An antibody Fv against a DUF3365 domain-containing protein

The starting design is an antibody Fv that sits across a helix, a strand and neighbouring loops of a DUF3365 domain-containing protein from a Flavobacteriales bacterium. All structures and binding effects here are computed, not measured.

Target: MRHWMISFVLVGFASCTATAPLDETAALEKGKRITSATFQALSARLSAAMQAGGPARAVEYCSLNALPLVDSISVAEGVHIKRTSDRLRAVHDSPDADEKRALQVMLDQWAQGNAGTVLSDVRMLGDSVAYYQPILIASPTCLKCHGTAGLDLDSNAFAVITQHYPEDAATGYALGELRGMWSIRWKN

Starting design: VH: QVQLQESGGGLVQPRGSLKLSCAASGFTFSKYAMNWVRQAPGKGLEWVARIVNKKYNYATYYADSVRDRFTISRDDSQSMLYLQMNNLKTEDTGIYYCVRIDNTGNLDYWGQGTTLTVSS VL: DIQLTQSPSSLAVSAGEKVTMNCKSSQNVLSEDFGINFLAWYRQKPGQSPKLLIYWASNRESGVPDRFTGSGSGTDFTLTISSVQAEDLAVYYCKQSFDGTTFGGGTKLEIK

Here is the predicted structure of the unmutated complex.
């Protein structure tokens, strides 16, 4: 007999351990809210560091404090928050297989000239929700830490980057480049 | 300085063929997506074709008006962009610009153009 | 297929006057996720290639005088020249890059 009939029976058995179906609208709203809150918290601290000592101080602040801040928000929200990229500054933000695939789809759409159609996305990974939101170099200010040495990258920031991020790949960006994505995960 | 120089325009009869070239200098050509944009006499601008870089396997995109008749290509080793135009129509007449696109989605550097005339 | 309609098709003003021209998109070109309008303005002087003036609806390209201001969101966009100068004689095009690439029909500006 064909295994297709067994597949329907297996779906029935899975209902004993099934999580609720993914509510995409609610999941997108949750991911957007958490991303916004995390970005606001990071931006407030980076702005203060920028005012205190320019781009170099901001990079130094991130190297010491960004992960603890993101971790505290992760605990408070019951989620896991990461900012990942194909060109990393911090090694602990390395993408997993699904993050790599999602990021490549975004990069492909960007390259096609369909920049406005690069959207946040949600999916189920096992019993967890994965929320991905693209990150763009949207301001010339971003280039003080992500730009090109000898052009728009701040020389003092570059020195701090070299010291704190010896494996950094997150310089040489231009305005409008897709920098990476937020990756937020939680149990459904 | 970014420079883009088109060549290969001329007078062609309908259903004819012509190949345009664009020599690029002053930037790392292989890292940029490249475009052709045309302008009919006394008319506005029309995007024609795009070719992306090696990272995206040199994928190509075309306006509906030229799909299946035009082929965009590039040679990164020589910093050259090409447009092969087949089965030409009188409405293909115009100035053809070689154009670089930046990451903001903007056509930031334009050549001076080369003129194609398709006339019976 | 995103179509851009520019108005007026032409106008003539005296030097020093304020000029406003409009671009209307058939579809929303605002990315909600980025908060960016993928709409740009180009100037084409007589006998010259087009030149980028404004990107992302309101950002001035490097080297563009501050008399040029882009505004608007979603489907309705405006280019304003606060005090027109003789060298502003040109055709002005809007362009979208939200989904593919399309230009408006242009607005011809003449200086009396």
């Amino acid at each position: 007999m064909r295994h297709w009939m067994i597949s329907f029976v297996l779906v029935g058995f899975a209902s004993c351990t099934a999580t609720a179906p993914l509510d995409e609208t609610a999941a997108l709203e949750k991911g957007k809210r958490i991303t916004s809150a995390t970005f606001q918290a990071l931006s407030a601290r980076l702005s203060a560091a920028m005012q205190a000592g320019g781009p170099a101080r901001a990079v130094e602040y991130c190297s010491l404090n960004a992960l603890p801040l993101v971790d505290s928000i992760s605990v408070a929200e019951g989620v896991h928050i990461k900012r990942t990229s194909d060109r990393l500054r911090a090694v602990h933000d390395s993408p997993d297989a699904d993050e790599k695939r999602a990021l490549q789809v975004m990069l492909d759409q960007w390259a096609q000239g369909n920049a406005g159609t690069v959207l946040s996305d949600v999916r189920m990974l096992g019993d967890s929700v994965a929320y991905y939101q693209p990150i763009l170099i949207a301001s010339p200010t971003c280039l003080k830490c992500h730009g090109t040495a000898g052009l728009d990258l701040d020389s003092n920031a570059f020195a701090v980057i070299t010291q704190h991020y010896p494996e950094d790949a997150a310089t040489g960006y231009a305005l409008g480049e897709l920098r990476g994505m937020w990756s937020i995960r939680w149990k459904n | 300085q970014v420079q883009l120089q088109e060549s290969g325009g001329g007078l062609v009869q309908p259903r004819g063929s012509l190949k345009l070239s664009c020599a690029a200098s002053g930037f790392t050509f292989s890292k940029y997506a490249m475009n052709w944009v045309r302008q009919a006499p006394g008319k506005g601008l029309e995007w024609v074709a795009r070719i992306v870089n090696k990272k995206y396997n040199y994928a190509t995109y075309y306006a509906d008006s030229v799909r299946d008749r035009f082929t965009i290509s590039r040679d990164d080793s020589q910093s050259m962009l090409y447009l092969q135009m087949n089965n030409l129509k009188t409405e293909d007449t115009g100035i053809y610009y070689c154009v670089r696109i930046d990451n903001t989605g903007n056509l930031d550097y334009w050549g001076q153009g080369t003129t194609l005339t398709v006339s019976s | 297929d995103i179509q851009l309609t520019q108005s007026p098709s032409s106008l003539a003003v005296s030097a020093g006057e304020k000029v406003t021209m409009n671009c209307k998109s058939s579809q929303n070109v605002l990315s909600e996720d980025f908060g960016i309008n993928f709409l740009a303005w180009y100037r084409q002087k007589p006998g010259q290639s087009p030149k980028l003036l404004i990107y992302w609806a309101s950002n001035r390209e490097s080297g563009v005088p501050d008399r040029f201001t882009g505004s608007g969101s979603g489907t309705d966009f405006t280019l304003t020249i606060s005090s027109v100068q003789a060298e502003d004689l040109a055709v002005y095009y809007c362009k979208q890059s939200f989904d593919g690439t399309t230009f408006g029909g242009g607005t011809k500006l003449e200086i009396k």

Numbering is sequential along each chain. Binder residues are labelled heavy or light, and unlabelled residues belong to the target.

Heavy R50, V52, Y56 and Y61 meet the helix between L107 and Q112, while heavy K55 forms a salt bridge with D86. Light F34 rests on a hydrophobic patch of W110, V118, P134 and L136, and light Y55 and W56 cover L175. Each candidate modifies the best design so far, called the working design.

With heavy R50→Q and light F34→D, the binder is predicted to bind much less avidly. No reliable pose emerges. Both the hydrogen bond from heavy R50 to the Q112 backbone and the hydrophobic packing of light F34 are at risk, and burying aspartate's charge is probably costly.

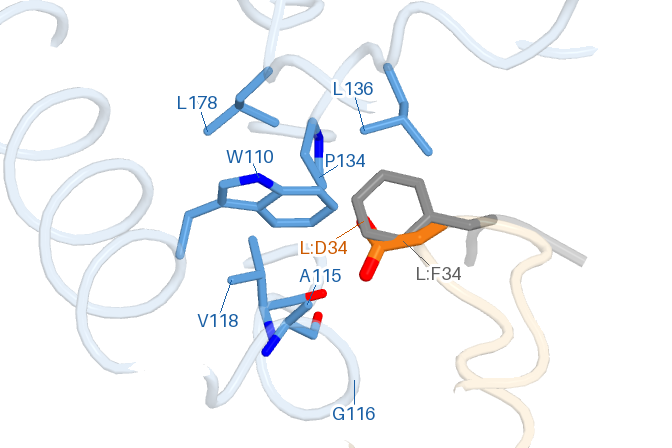
Light F34→D laid onto the earlier pose near W110, V118, P134 and L136, with the old side chain gray, the new orange and target residues blue. Only one of the repeated predictions is pictured each time, with dashes for its possible hydrogen bonds; the text counts only contacts that most of the models share.

The next changes are heavy T104→S and light G100→Y. The predicted outcome is a decline. Serine trades packing on L175 for a hydrogen bond to its backbone, and tyrosine adds packing on N114, but heavy Y56 loses its bond to L107. New contacts need not repay lost ones.

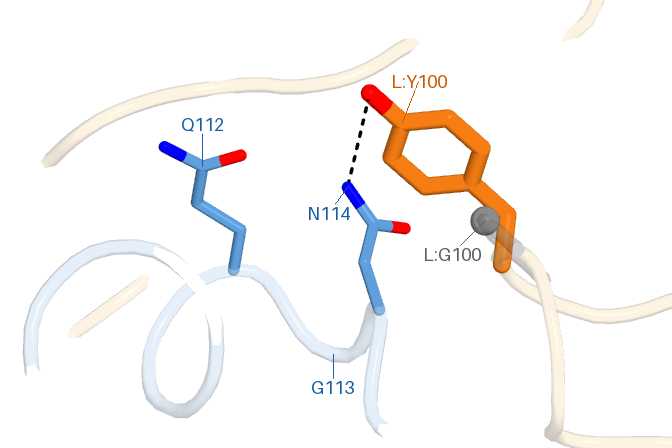
Light G100→Y beside Q112, G113 and N114.

The candidate with heavy Y56→W and light F98→L is expected to bind far more weakly than the working design. It cannot be placed with confidence. The tyrosine lay against L107, D108 and A111, and the phenylalanine against G116; their differently shaped replacements may fit poorly.

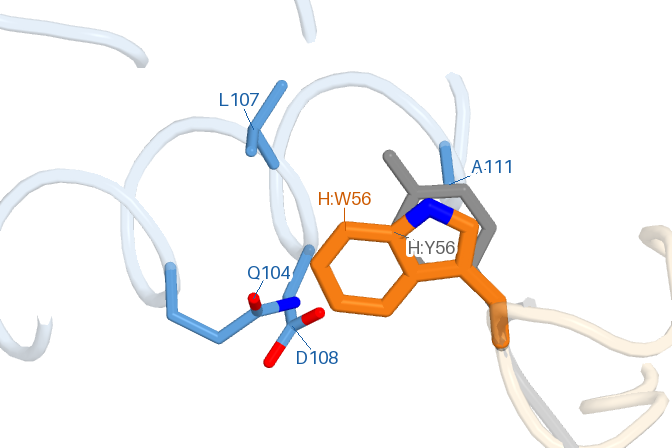
Heavy Y56→W laid onto the earlier pose near L107, D108 and A111.

If you make heavy R50→I and heavy Y56→N, predicted binding drops sharply. Again the pose is uncertain. Both original side chains hydrogen-bond to the helix backbone, which these shorter ones probably cannot reach.

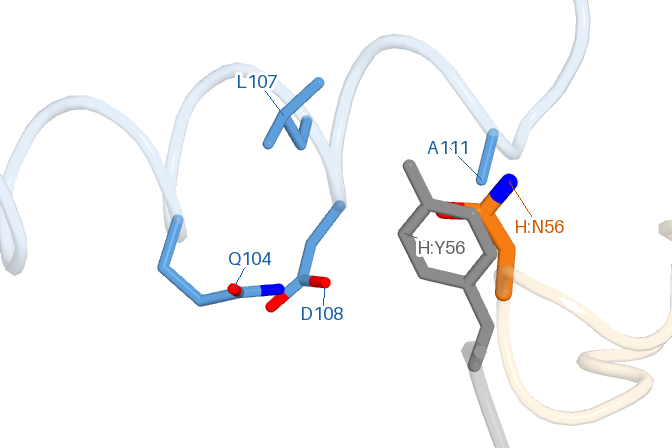
Heavy Y56→N near L107, D108 and A111.

Following heavy G105→Q and light D99→N, computed affinity increases. Where glycine made no lasting contact, glutamine bonds to the W110 backbone and lies against W110 and A115. Light N99 settles against T117, which aspartate only grazed. Either could help, and both enter the working design.

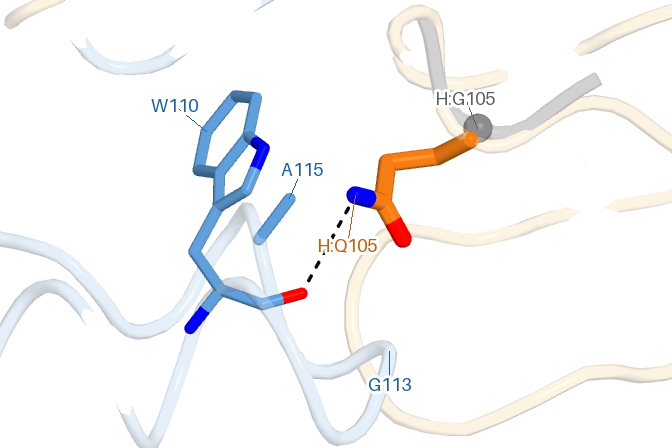
Heavy G105→Q with W110, G113 and A115.

With heavy R50→L and light F98→Y, the binder is expected to bind less avidly. Leucine still touches Q112 but cannot supply arginine's current hydrogen bond to the A111 backbone. Light Y98 keeps the backbone bonds to A115 and G116, so suspicion falls more on the leucine.

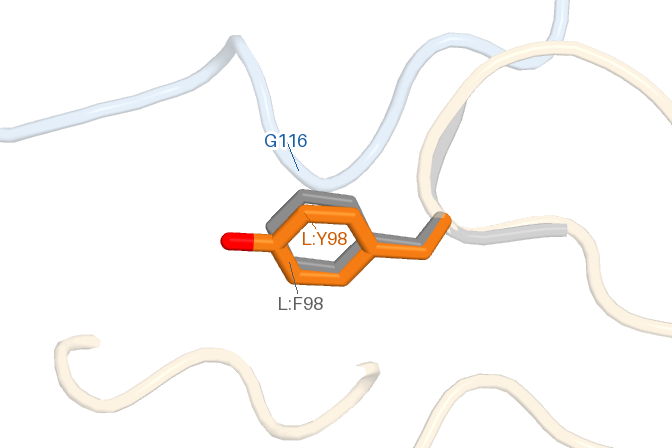
Light F98→Y beside G116.

Next come heavy A33→I and light D33→N, and the predicted outcome is an improvement. Isoleucine reaches A111, whereas alanine had no consistent partner. Asparagine keeps a hydrogen bond to S120, shifts the backbone bond from S120 to V118, and meets P134. The fit may be closer at both sites, and both substitutions are kept.

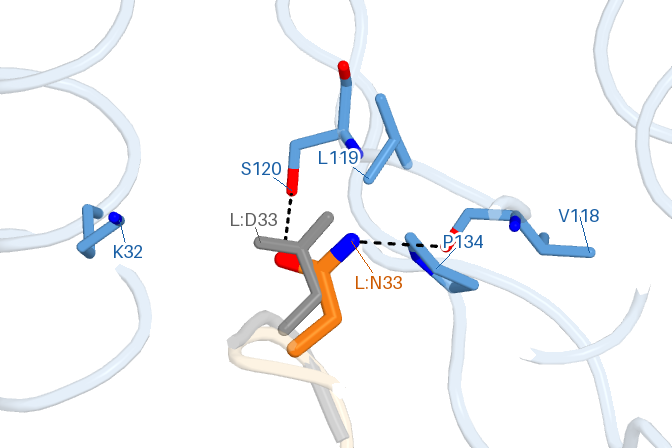
Light D33→N among V118, L119, S120 and P134.

The candidate with heavy N103→I and light N33→D is predicted to bind much more weakly. The light-chain reversion gives up V118 and P134. Isoleucine adds contacts with W110 and L175, but places a nonpolar group beside charged E177, which may be unfavorable. Heavy R50 also loses its bond to A111.

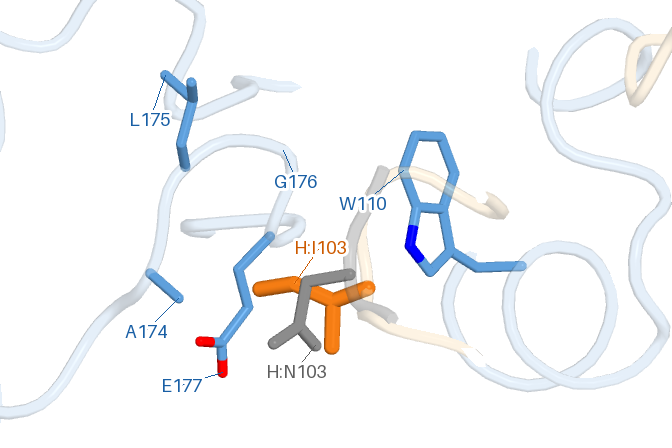
Heavy N103→I with W110 and the loop from A174 to E177.

If you make heavy Y56→R and light I36→T, modelled binding goes down. Arginine keeps only L107, losing D108 and A111, while light-chain position 36 stays peripheral. A flat ring seems to suit this helix better than a positive charge, even with acidic D108 nearby.

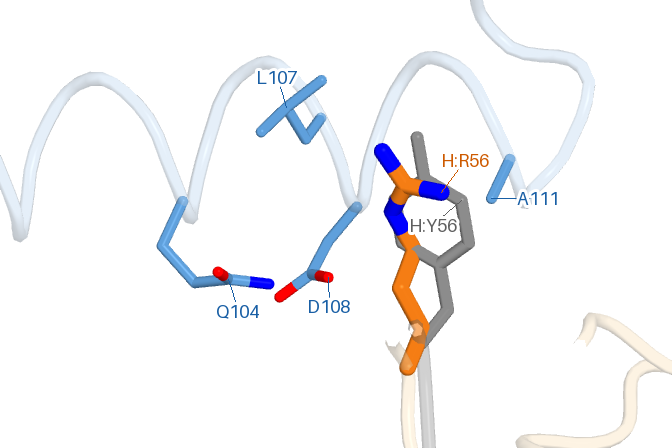
Heavy Y56→R near L107, D108 and A111.

After light I36→M and light F38→L, predicted affinity decreases steeply. Methionine gains packing on L136, but leucine holds only A115, where phenylalanine also covered W110 and G116. Losing that broad aromatic surface plausibly outweighs the gain.

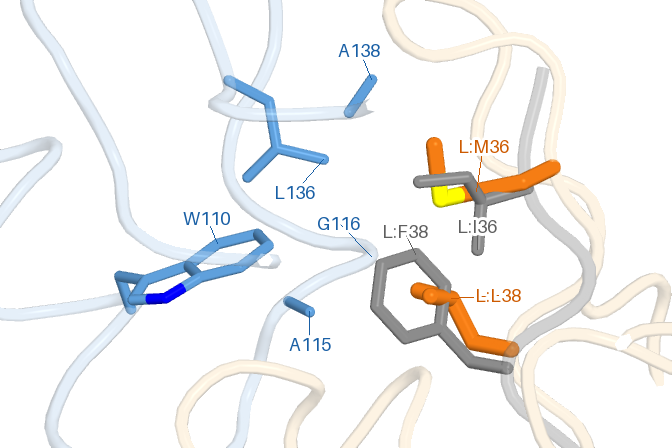
Light F38→L and light I36→M with W110, A115, G116 and L136.

With heavy R50→N and heavy Y56→L, the binder is predicted to bind far less avidly. Asparagine loses the bonds to the A111 and Q112 backbone, and leucine retains A111 without L107 or D108. Both appear too short to hold the helix well.

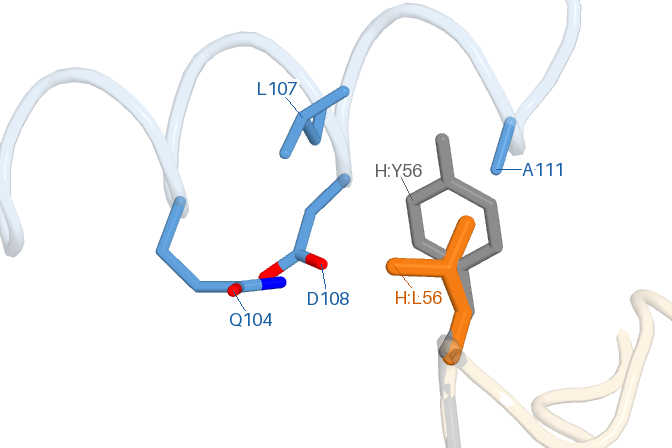
Heavy Y56→L near L107, D108 and A111.

The binder next receives heavy I33→L and light Y55→R. The computed outcome is a decline. Leucine still meets A111, but arginine only brushes L175, a nonpolar residue probably better served by tyrosine's ring. Heavy N103 and Q105 also lose some packing.

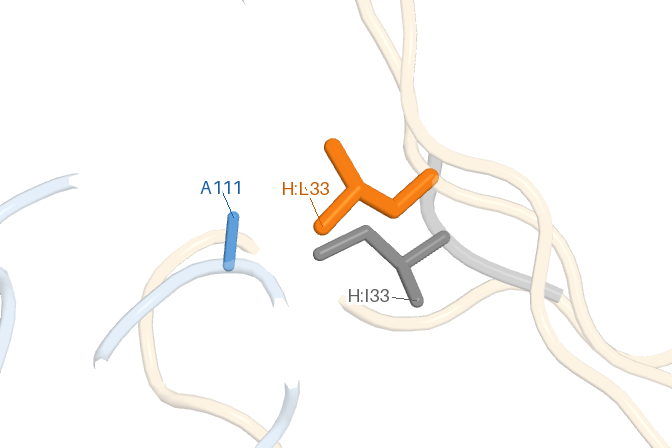
Heavy I33→L beside A111.

The candidate with heavy I33→Y and heavy R50→S is expected to show far weaker binding. Tyrosine preserves contact with A111, whereas serine loses all of arginine's hold on A111 and Q112. That loss is the likelier cause, though tyrosine's bulk may contribute.

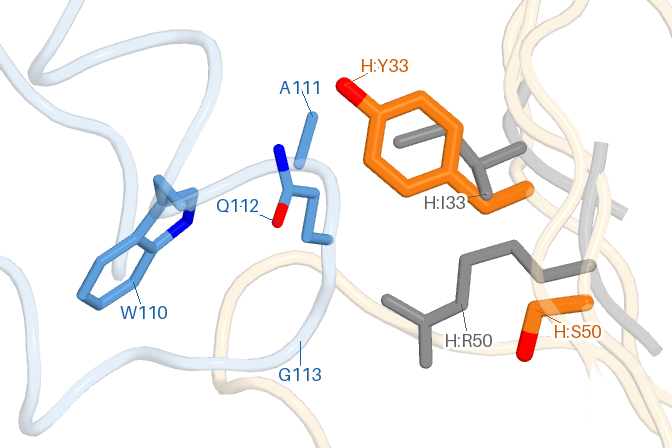
Heavy R50→S and heavy I33→Y with W110, A111 and Q112.

If you make heavy V52→I and light F34→I, expected binding falls a long way. Heavy I52 still touches A111, but light I34 loses V118, and heavy R50 loses its A111 bond and Q112 packing. Staying hydrophobic is apparently not enough when shape changes.

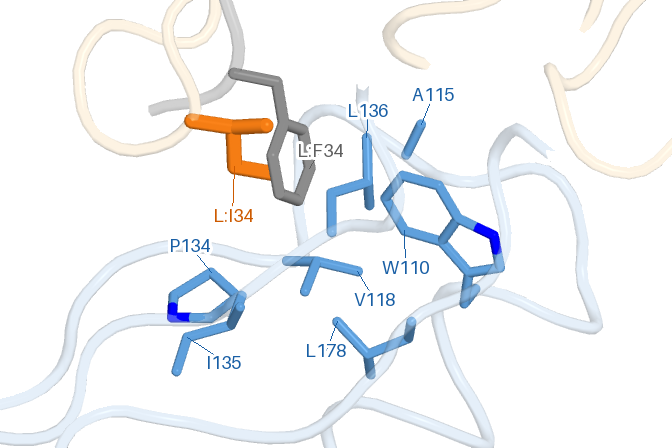
Light F34→I with W110, V118, P134 and L136.

Following heavy Y56→E and light Y55→A, predicted affinity decreases. Glutamate gains a hydrogen bond to Q104 but leaves L107 and brings its negative charge close to D108. Alanine no longer reaches L175. Repulsion and lost packing could both contribute.

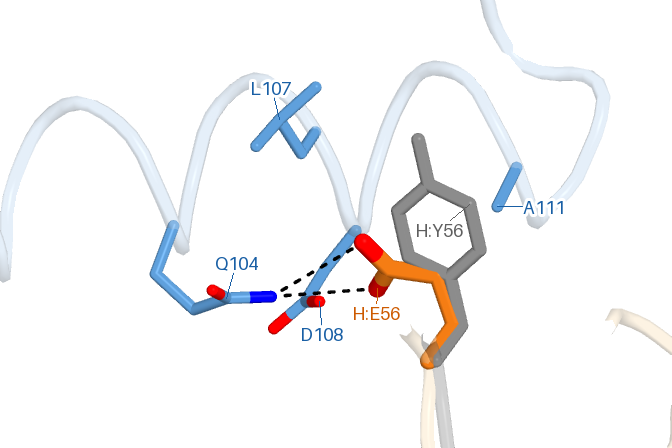
Heavy Y56→E near Q104, L107, D108 and A111.

With heavy I101→R and heavy N103→H, the binder is predicted to bind more avidly. Isoleucine had no stable contact, whereas arginine reaches across to hydrogen-bond with the backbone of W110 and A111. Histidine keeps a polar group against A174 and E177. Heavy R50 gives up its A111 bond, but the new bonds may more than compensate. Both substitutions are kept.

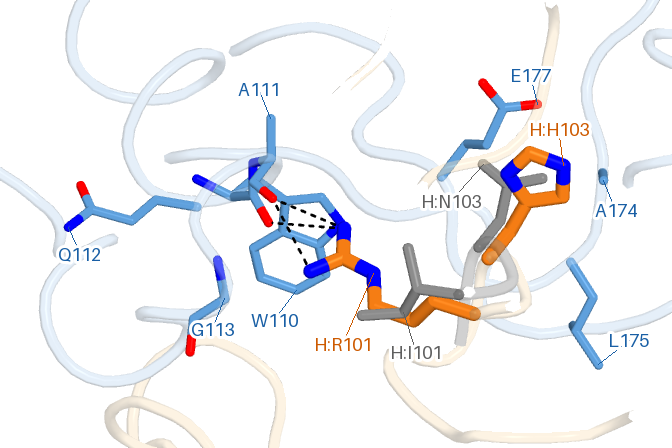
Heavy I101→R and heavy N103→H with W110, A111, A174 and E177.

This working design is the best overall, predicted to bind far better than the start, with a confidently modelled interface. It carries heavy A33→I, I101→R, N103→H and G105→Q, plus light D33→N and D99→N.

Final design: VH: QVQLQESGGGLVQPRGSLKLSCAASGFTFSKYIMNWVRQAPGKGLEWVARIVNKKYNYATYYADSVRDRFTISRDDSQSMLYLQMNNLKTEDTGIYYCVRRDHTQNLDYWGQGTTLTVSS VL: DIQLTQSPSSLAVSAGEKVTMNCKSSQNVLSENFGINFLAWYRQKPGQSPKLLIYWASNRESGVPDRFTGSGSGTDFTLTISSVQAEDLAVYYCKQSFNGTTFGGGTKLEIK

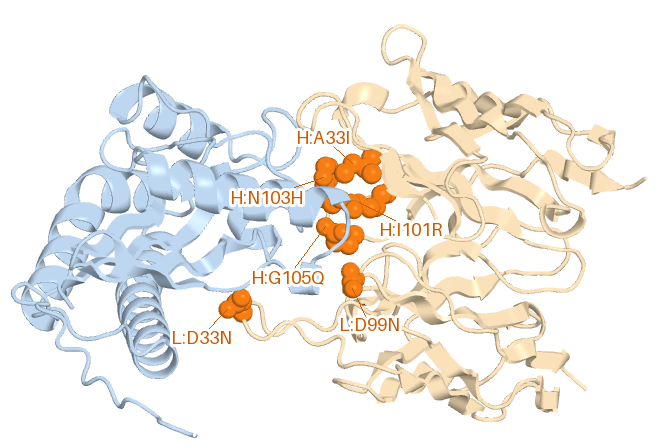
The final complex, with the target pale blue, the binder pale orange and side chains that differ from the start as orange spheres.

Because substitutions come in pairs, preferences at single positions are inferences. The predictions favor long hydrogen-bond donors aimed at the backbone from W110 to Q112: heavy R50, R101 and Q105. They also favor aromatic rings, with heavy Y56 along the helix, light F34 and F38 around W110, and light Y55 on L175. Around these, they lean toward nonpolar heavy I33 against A111, polar heavy H103 beside E177, and neutral amides at light N33 and N99. They argue against shortening heavy R50, replacing those rings with aliphatic or charged groups, and putting negative charge beside D108 or on the hydrophobic patch.